Client: A tryptophan on one of the target's strands sits in the middle of this site. The target is a bacterial acyl-CoA dehydrogenase, or possibly one domain of it, with this sequence: MGAMPQDPFIREKFTRERTAAKKLAAEYFERFPKDRYPTEVESWRHLQSQNIEITMKRLRVPIDAGG

The starting design is a 94-residue minibinder: QLLKNSSKPDDELHLYMAGYLSKTYEKLASKIKKDPNISINKILSELDRESSLLMRDFKKLSKKDAKKKIKNAKANVKEMKKYLKALQKKLKAQ

Predicted structure:
């Protein structure tokens, strides 16, 4: 193997005010549905000024269960 | 009040916990700003109480990776405590 093995998961970080985090997650789930990407809010980190950093996790390649 | 959200998907419940703790933090920070000589132990105890109740309820409602998510919330509470102490120290030095 000439390069590191490719991680099957994508992790993306977004910073939003705490009241906007739900909307961001809903929009992300629209793009990457949980039944195909087991998309989840993996973690969050408190920041100043009512901001939260959220980490979204999904598969790189969606589930294709023979269908 | 966490229980009224019991039917929410795990991710929404996780974000609800995050938002609630953030709101609690801001309320406590505001109390320190209004009275810099307030008992810091009282402030930190209130954060501990609120966060413990929230994490207990979250554990009852969430079955998927609940331990990891509670660990994540505990790390945030630890940092919030540091910020609250630092805030009071700064205001008292003025």
């Amino acid at each position: 193997m000439g390069a590191m093995p490719q991680d099957p998961f994508i992790r993306e970080k977004f910073t939003r005010e705490r009241t906007a985090a739900k909307k961001l997650a809903a929009e992300y789930f629209e793009r990457f549905p949980k039944d195909r990407y087991p998309t989840e809010v993996e973690s969050w980190r408190h920041l100043q000024s009512q901001n939260i950093e959220i980490t979204m996790k999904r598969l790189r390649v969606p589930i294709d269960a023979g269908g | 009040q966490l229980l009224k959200n019991s039917s929410k998907p795990d991710d929404e419940l996780h974000l609800y916990m995050a938002g609630y703790l953030s709101k609690t933090y801001e309320k406590l920070a505001s109390k320190i700003k209004k009275d810099p000589n307030i008992s810091i132990n009282k402030i930190l105890s209130e954060l501990d109480r609120e966060s413990s109740l929230l994490m207990r309820d979250f554990k009852k409602l969430s079955k998927k990776d609940a331990k990891k998510k509670i660990k994540n919330a505990k790390a945030n509470v630890k940092e919030m405590k540091k910020y609250l102490k630092a805030l009071q120290k700064k205001l008292k030095a003025q």

How do they meet?

Consultant: That tryptophan is Trp44. The binder's first helix lies across it and a neighbouring target helix, while the third helix follows the strand. All structures and outcomes here come from computational prediction, and none has been confirmed by experiment.

Client: The first candidate has Tyr16Asp, in the binder's first helix. What happens?

Consultant: Predicted binding is greatly improved. The tyrosine has no steady partner, whereas the aspartate forms a salt bridge with Lys22 on the target helix. Pairing those opposite charges probably explains the gain, even though binder His14 loses a hydrogen bond to the target backbone. Asp16 is carried forward.

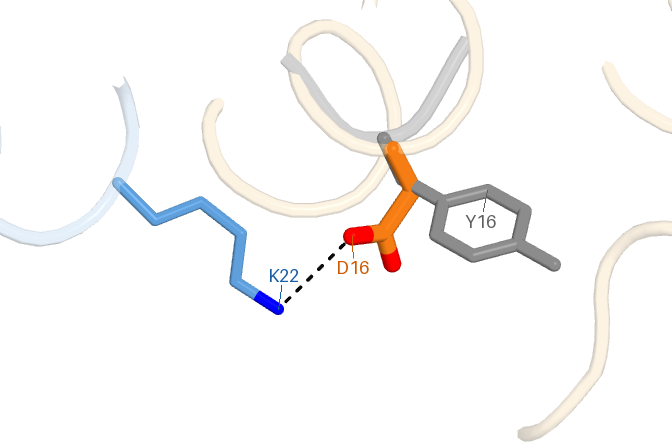
Tyr16Asp beside target Lys22, with the old side chain in gray, the new one in orange and the target in blue. Here and below, any dashes link polar atoms that lie close in one sampled model; the description keeps to bonds found in a majority of the models.

Client: What about Asn72Ser, in the third helix?

Consultant: It sharply reduces predicted binding. Asn72 rests against target Ser43 and hydrogen-bonds to the backbone of Trp44. With serine, the binder cannot be placed reliably, perhaps because the shorter side chain fails to reach the strand.

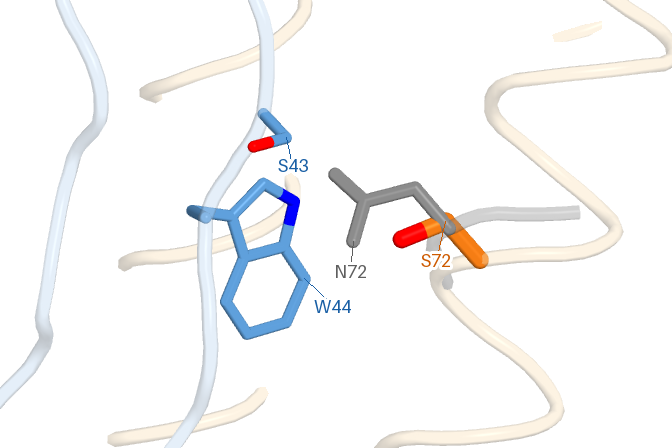
Asn72Ser with target Ser43 and Trp44.

Client: And Leu15Glu, Lys23Glu and Tyr25Ser together?

Consultant: Predicted binding is greatly reduced. In the best design so far, these first-helix residues all touch the target: Leu15 at Ala21, Lys22 and Val41, Lys23 at Arg18, and Tyr25 at His46. The candidate has no dependable arrangement. Putting a charge in the leucine's largely nonpolar setting could be costly, but the three effects cannot be separated.

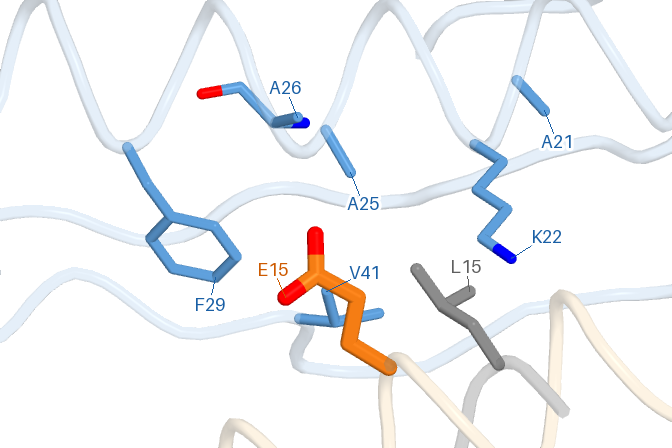
Leu15Glu among target Ala21, Lys22, Ala25, Ala26, Phe29 and Val41.

Client: How does Lys27Arg fare?

Consultant: It leaves predicted binding essentially unchanged. Neither side chain makes steady contact with the target from this part of the first helix, and the charge is the same. Lys27 stays.

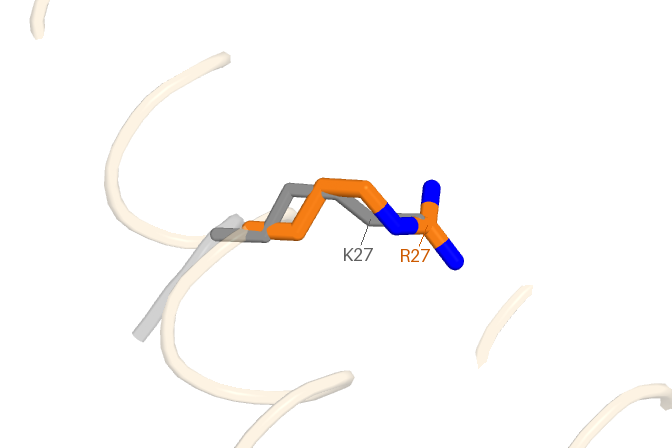
Lys27Arg, with no target residue near enough to be drawn.

Client: Suppose Asp11Phe, Ala18Asp and Lys68Val are combined.

Consultant: Then predicted binding is heavily reduced, and the binder's position becomes uncertain. In the first helix, Asp11 has a salt bridge to target Lys34 and a hydrogen bond to the Val41 backbone, while Ala18 lies against target Trp44. Lys68, in the third helix, only grazes target Glu42. A carboxylate pressed against the tryptophan is a plausible problem, though this candidate does not isolate it.

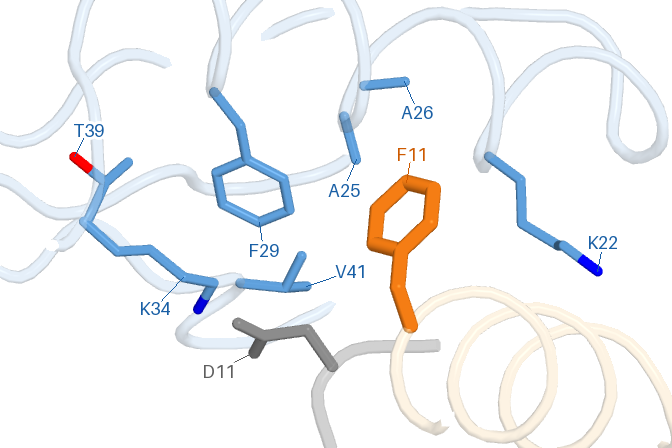
Asp11Phe laid onto the earlier design's pose, near target residues including Phe29, Lys34 and Val41.

Client: What does Asn72Phe do?

Consultant: Predicted binding is reduced by a wide margin, and no convincing complex emerges. A phenylalanine side chain cannot replace the asparagine's hydrogen bond to the target's Trp44 backbone. Since serine also does poorly, the position seems to need both suitable reach and a polar group.

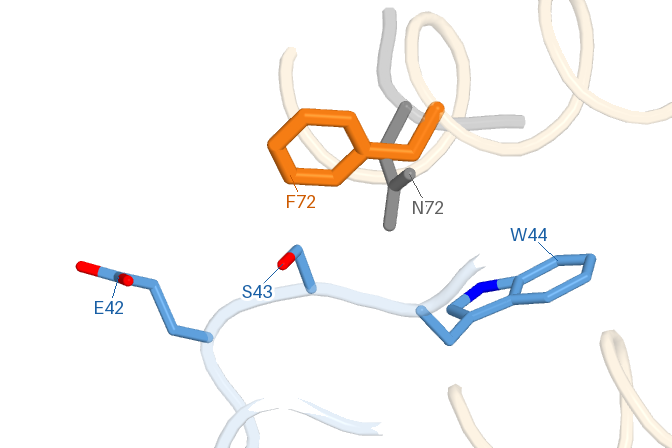
Asn72Phe beside target Glu42, Ser43 and Trp44.

Client: And Tyr25Asn, in the first helix?

Consultant: That strongly reduces predicted binding. The tyrosine lies against target His46, and with asparagine the binder has no trustworthy placement. A small amide probably cannot supply the broad surface that an aromatic ring offers the histidine.

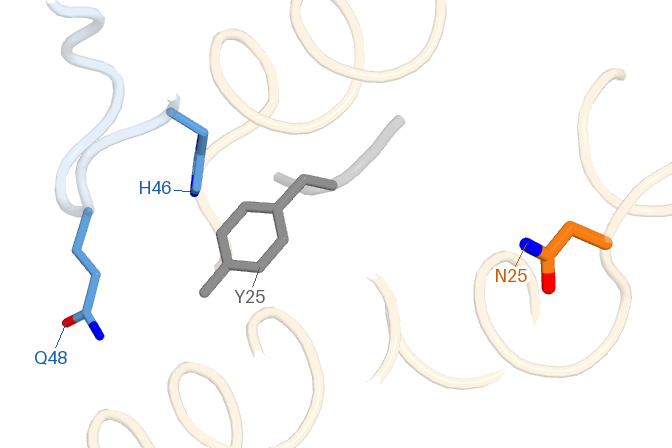
Tyr25Asn laid onto the earlier design's pose, with target His46 and Gln48.

Client: What is the outcome for Ala18Trp?

Consultant: Greatly reduced predicted binding. The alanine fits against target Trp44, but the new tryptophan touches target Pro38, Leu59 and Ile63, with the binder docked differently. The likely reason is that the original arrangement has room for a methyl group here and none for a double ring.

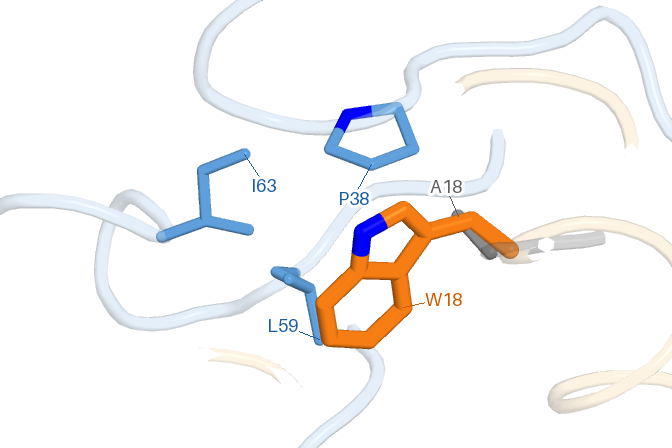
Ala18Trp with target Pro38, Leu59 and Ile63, with the old binder laid onto the new pose.

Client: How about Asn76Leu, in the third helix?

Consultant: Predicted binding is sharply reduced. Asn76 hydrogen-bonds to the target backbone at Trp44 and His46, and nestles against Trp44 and Arg45. Leucine is similar in size but has no side-chain donor or acceptor, which may be why the candidate finds no reliable fit.

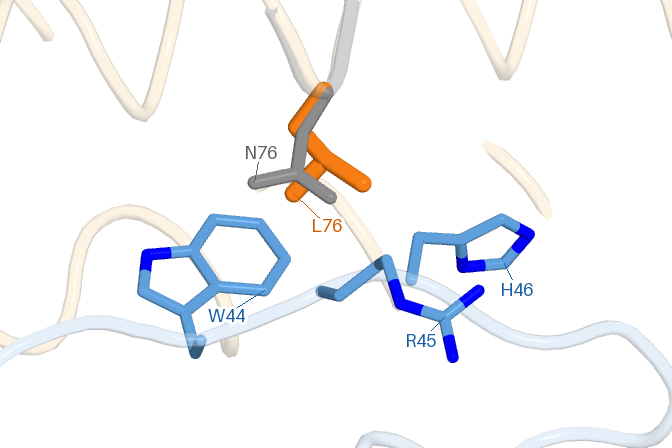
Asn76Leu laid onto the earlier design's pose, beside target Trp44, Arg45 and His46.

Client: And Asn76Thr at the same position?

Consultant: This too greatly reduces predicted binding and leaves the docking unresolved. Threonine can form hydrogen bonds, so polarity alone appears insufficient. Its short, branched side chain probably cannot meet the target backbone as the asparagine's amide does. Asn76 remains.

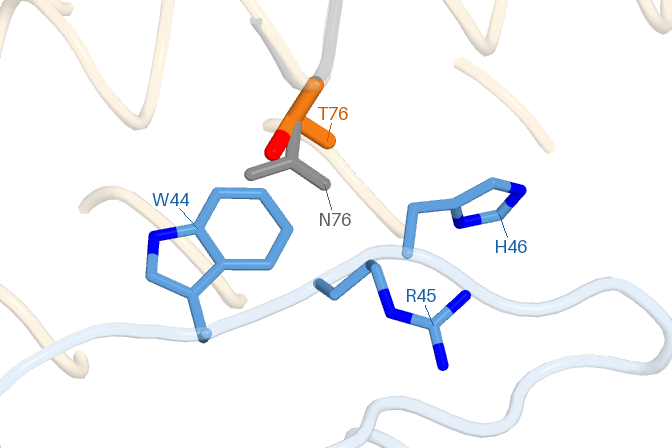
Asn76Thr laid onto the earlier design's pose, beside target Trp44, Arg45 and His46.

Client: What comes of Asp16Ser, Ala18Leu and Asn72Gln?

Consultant: Predicted binding is much reduced, with no well-defined complex. The candidate removes the charge that pairs with target Lys22, adds bulk against Trp44 and lengthens the amide that reaches the Trp44 backbone. Any of these could contribute, so glutamine cannot be judged on its own.

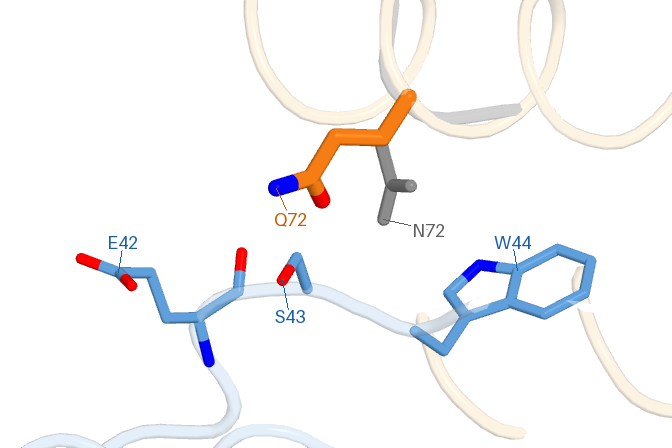
Asn72Gln laid onto the earlier design's pose, with target Glu42, Ser43 and Trp44.

Client: And Leu15Tyr, Gly19Glu and Asn72Trp?

Consultant: Together they severely reduce predicted binding. Large rings replace the leucine beside target Ala21 and Val41 and the asparagine bonded to the strand, while glutamate replaces a glycine that just brushes target Arg18. Crowding and lost hydrogen bonding are reasonable suspects, but the structure is too uncertain to say.

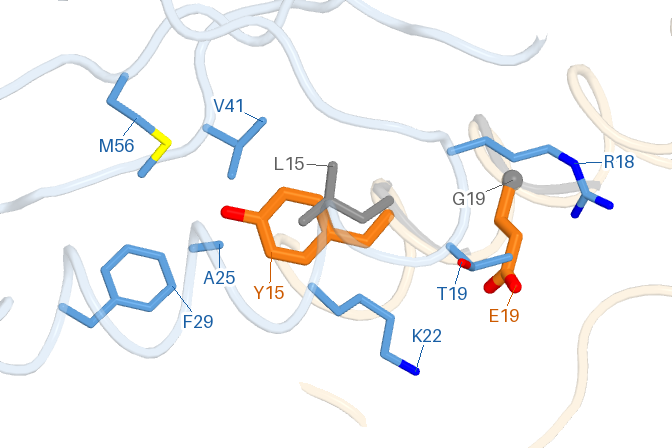
Leu15Tyr and Gly19Glu laid onto the earlier design's pose, near target residues including Arg18, Lys22 and Val41.

Client: What does Asp11Trp do by itself?

Consultant: It improves predicted binding. The aspartate's salt bridge to target Lys34 and hydrogen bond to Val41 disappear, but so does its closeness to the negatively charged Glu40. The tryptophan spreads over Lys22, Ala25, Ala26 and Phe29 on the target helix. Covering this largely nonpolar patch, with less charge repulsion, probably outweighs the losses. It also suggests that the earlier Asp11Phe candidate may have suffered from its other substitutions. Trp11 joins Asp16 in the best design so far.

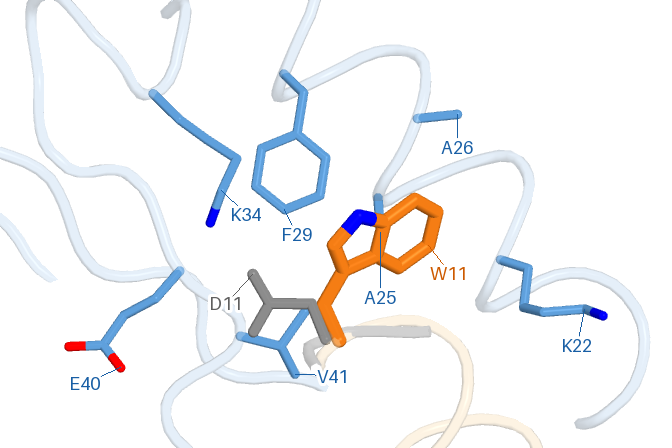
Asp11Trp with target Lys22, Ala25, Ala26, Phe29, Lys34, Glu40 and Val41.

Client: How does Lys69Arg, in the third helix, compare with that?

Consultant: Predicted binding is about the same. The lysine only skims target Glu40, Val41 and Glu42, while arginine forms a salt bridge with Glu40 and hydrogen bonds to the backbone of the other two. The added contacts bring no evident benefit, and the structure does not explain why. Lys69 is kept.

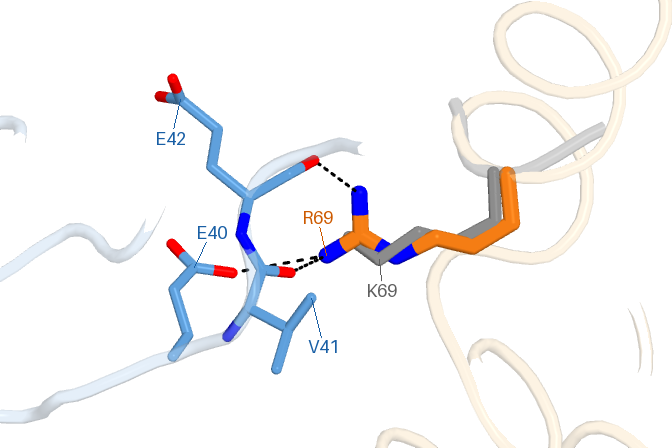
Lys69Arg beside target Glu40, Val41 and Glu42.

Client: What about Glu12Leu, in the first helix?

Consultant: Predicted binding is reduced. In the best design so far, Glu12 both touches target Lys22 and forms a salt bridge with it, and leucine retains only the touch. Binder Trp11 also loses contact with that lysine, and Leu15 with target Ala21. The charge pair may help seat this stretch of helix, and Glu12 stays.

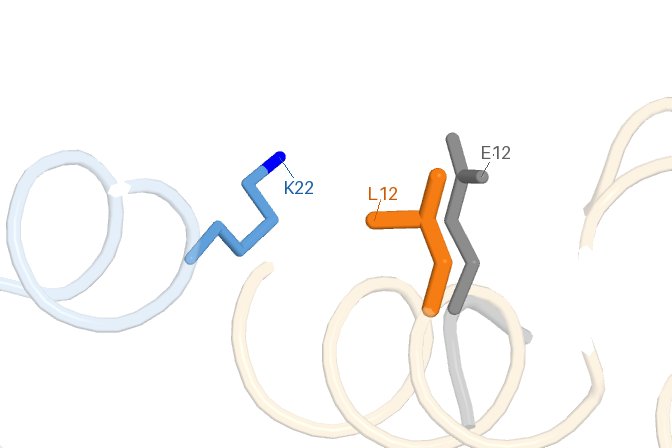
Glu12Leu next to target Lys22.

Client: And Leu15Asp, Glu26Gly and Ala73Met?

Consultant: They reduce predicted binding drastically, leaving no credible docking. Leu15's nonpolar contact gives way to a short acid, Glu26 loses the side chain that hydrogen-bonds to the target's Gln50 backbone, and methionine adds bulk where Ala73 lightly meets target Trp44. Every candidate so far that replaces Leu15 fares badly, but always with other substitutions present.

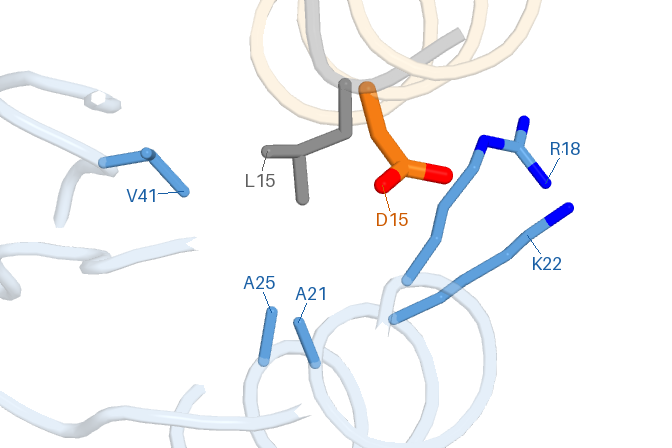
Leu15Asp among target Arg18, Ala21, Lys22, Ala25 and Val41.

Client: What about His14Asn, Gly19Ile and Tyr83Glu?

Consultant: Predicted binding is improved. In the first helix, Asn14 keeps a hydrogen bond to target Trp44 without the histidine's packing, and Ile19 lies against target Arg18 and Lys22, where glycine offered almost nothing. In the third helix, Glu83 hydrogen-bonds to target His46 and Gln48, which the tyrosine simply leaned on.

Elsewhere, binder Ser22 gains hydrogen bonds to target Arg18 and Trp11 reaches target Val41, while Glu26 loses its hydrogen bond to target Gln50. Isoleucine plausibly suits the long hydrocarbon stems of arginine and lysine, but the credit belongs to the set. All three are carried forward.

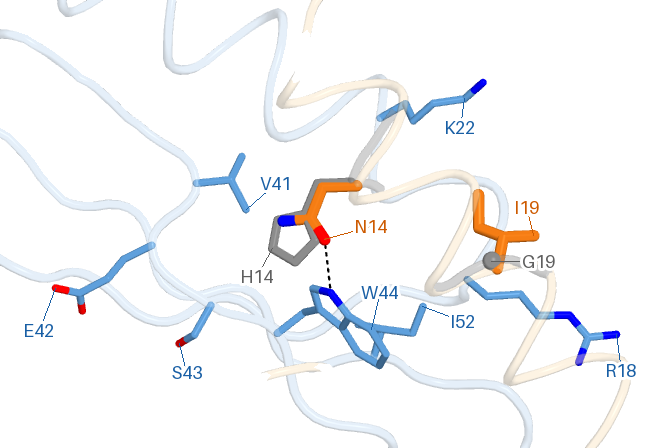
His14Asn and Gly19Ile with target residues including Arg18, Lys22 and Trp44.

Client: How does Glu26Asp fare?

Consultant: There is no appreciable change in predicted binding. This first-helix position trades contact with Gln50, in a target loop, for a salt bridge with target Arg18. The two may be of similar value, and Glu26 is retained.

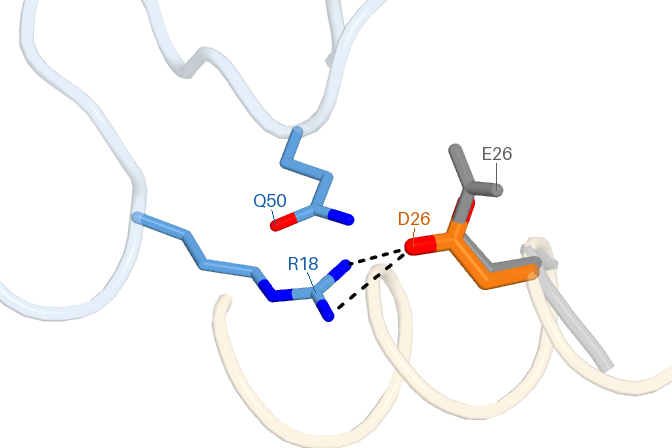
Glu26Asp with target Arg18 and Gln50.

Client: And Lys23Glu alone?

Consultant: Predicted binding is effectively unchanged. Either side chain rests against target Arg18. Reversing the charge might seem helpful, but no salt bridge appears, and the backbone of binder Ser22 loses its hydrogen bond to that arginine. The result hints that the earlier drop with Lys23Glu owed more to Leu15Glu or Tyr25Ser, although the surrounding design differs. Lys23 stays.

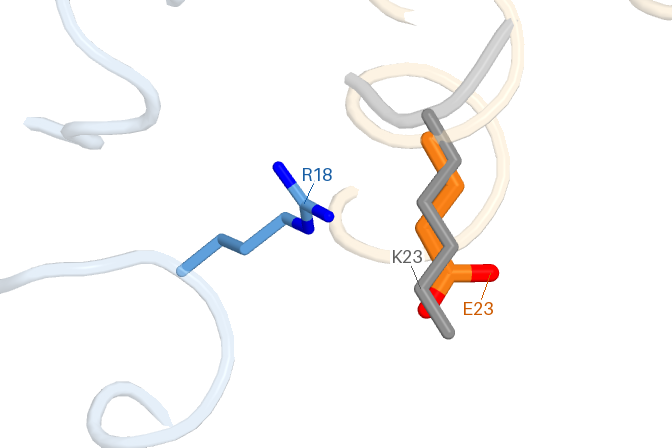
Lys23Glu beside target Arg18.

Client: Which design ranks highest overall?

Consultant: The one carrying Asp11Trp, His14Asn, Tyr16Asp, Gly19Ile and Tyr83Glu. Its predicted binding is greatly improved over the start, and its interface is modelled with confidence. Its sequence is: QLLKNSSKPDWELNLDMAIYLSKTYEKLASKIKKDPNISINKILSELDRESSLLMRDFKKLSKKDAKKKIKNAKANVKEMKKELKALQKKLKAQ

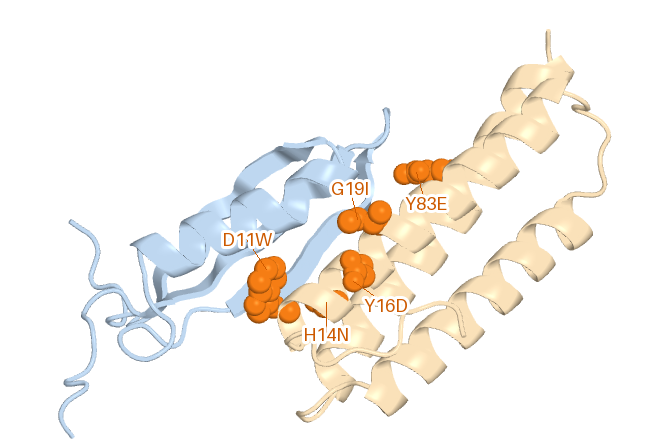
The whole final complex, with the target in pale blue, the binder in pale orange and side chains that differ from the start as orange spheres.

Client: So what does this target want from a binder?

Consultant: Along the target strand, the predictions favor asparagines at binder positions 72 and 76, whose amides hydrogen-bond to the backbone around Trp44. They also favor a small residue at 18, alanine here, against Trp44 itself, and a tyrosine ring at 25 against target His46.

On the target helix, they favor acidic side chains at binder positions 12 and 16 to pair with Lys22, and tryptophan at 11 to cover the patch around Ala25 and Phe29. Binder Leu15 looks worth keeping, and Asn14, Ile19 and Glu83 help as a group, though that evidence comes only from combined substitutions. Binder positions 23, 26, 27 and 69 tolerate the single substitutions tried.

The predictions argue against replacing either strand-binding asparagine, crowding target Trp44, shrinking binder Tyr25 or removing an acid beside target Lys22. An extra salt bridge in a model does not by itself mean that predicted binding is improved.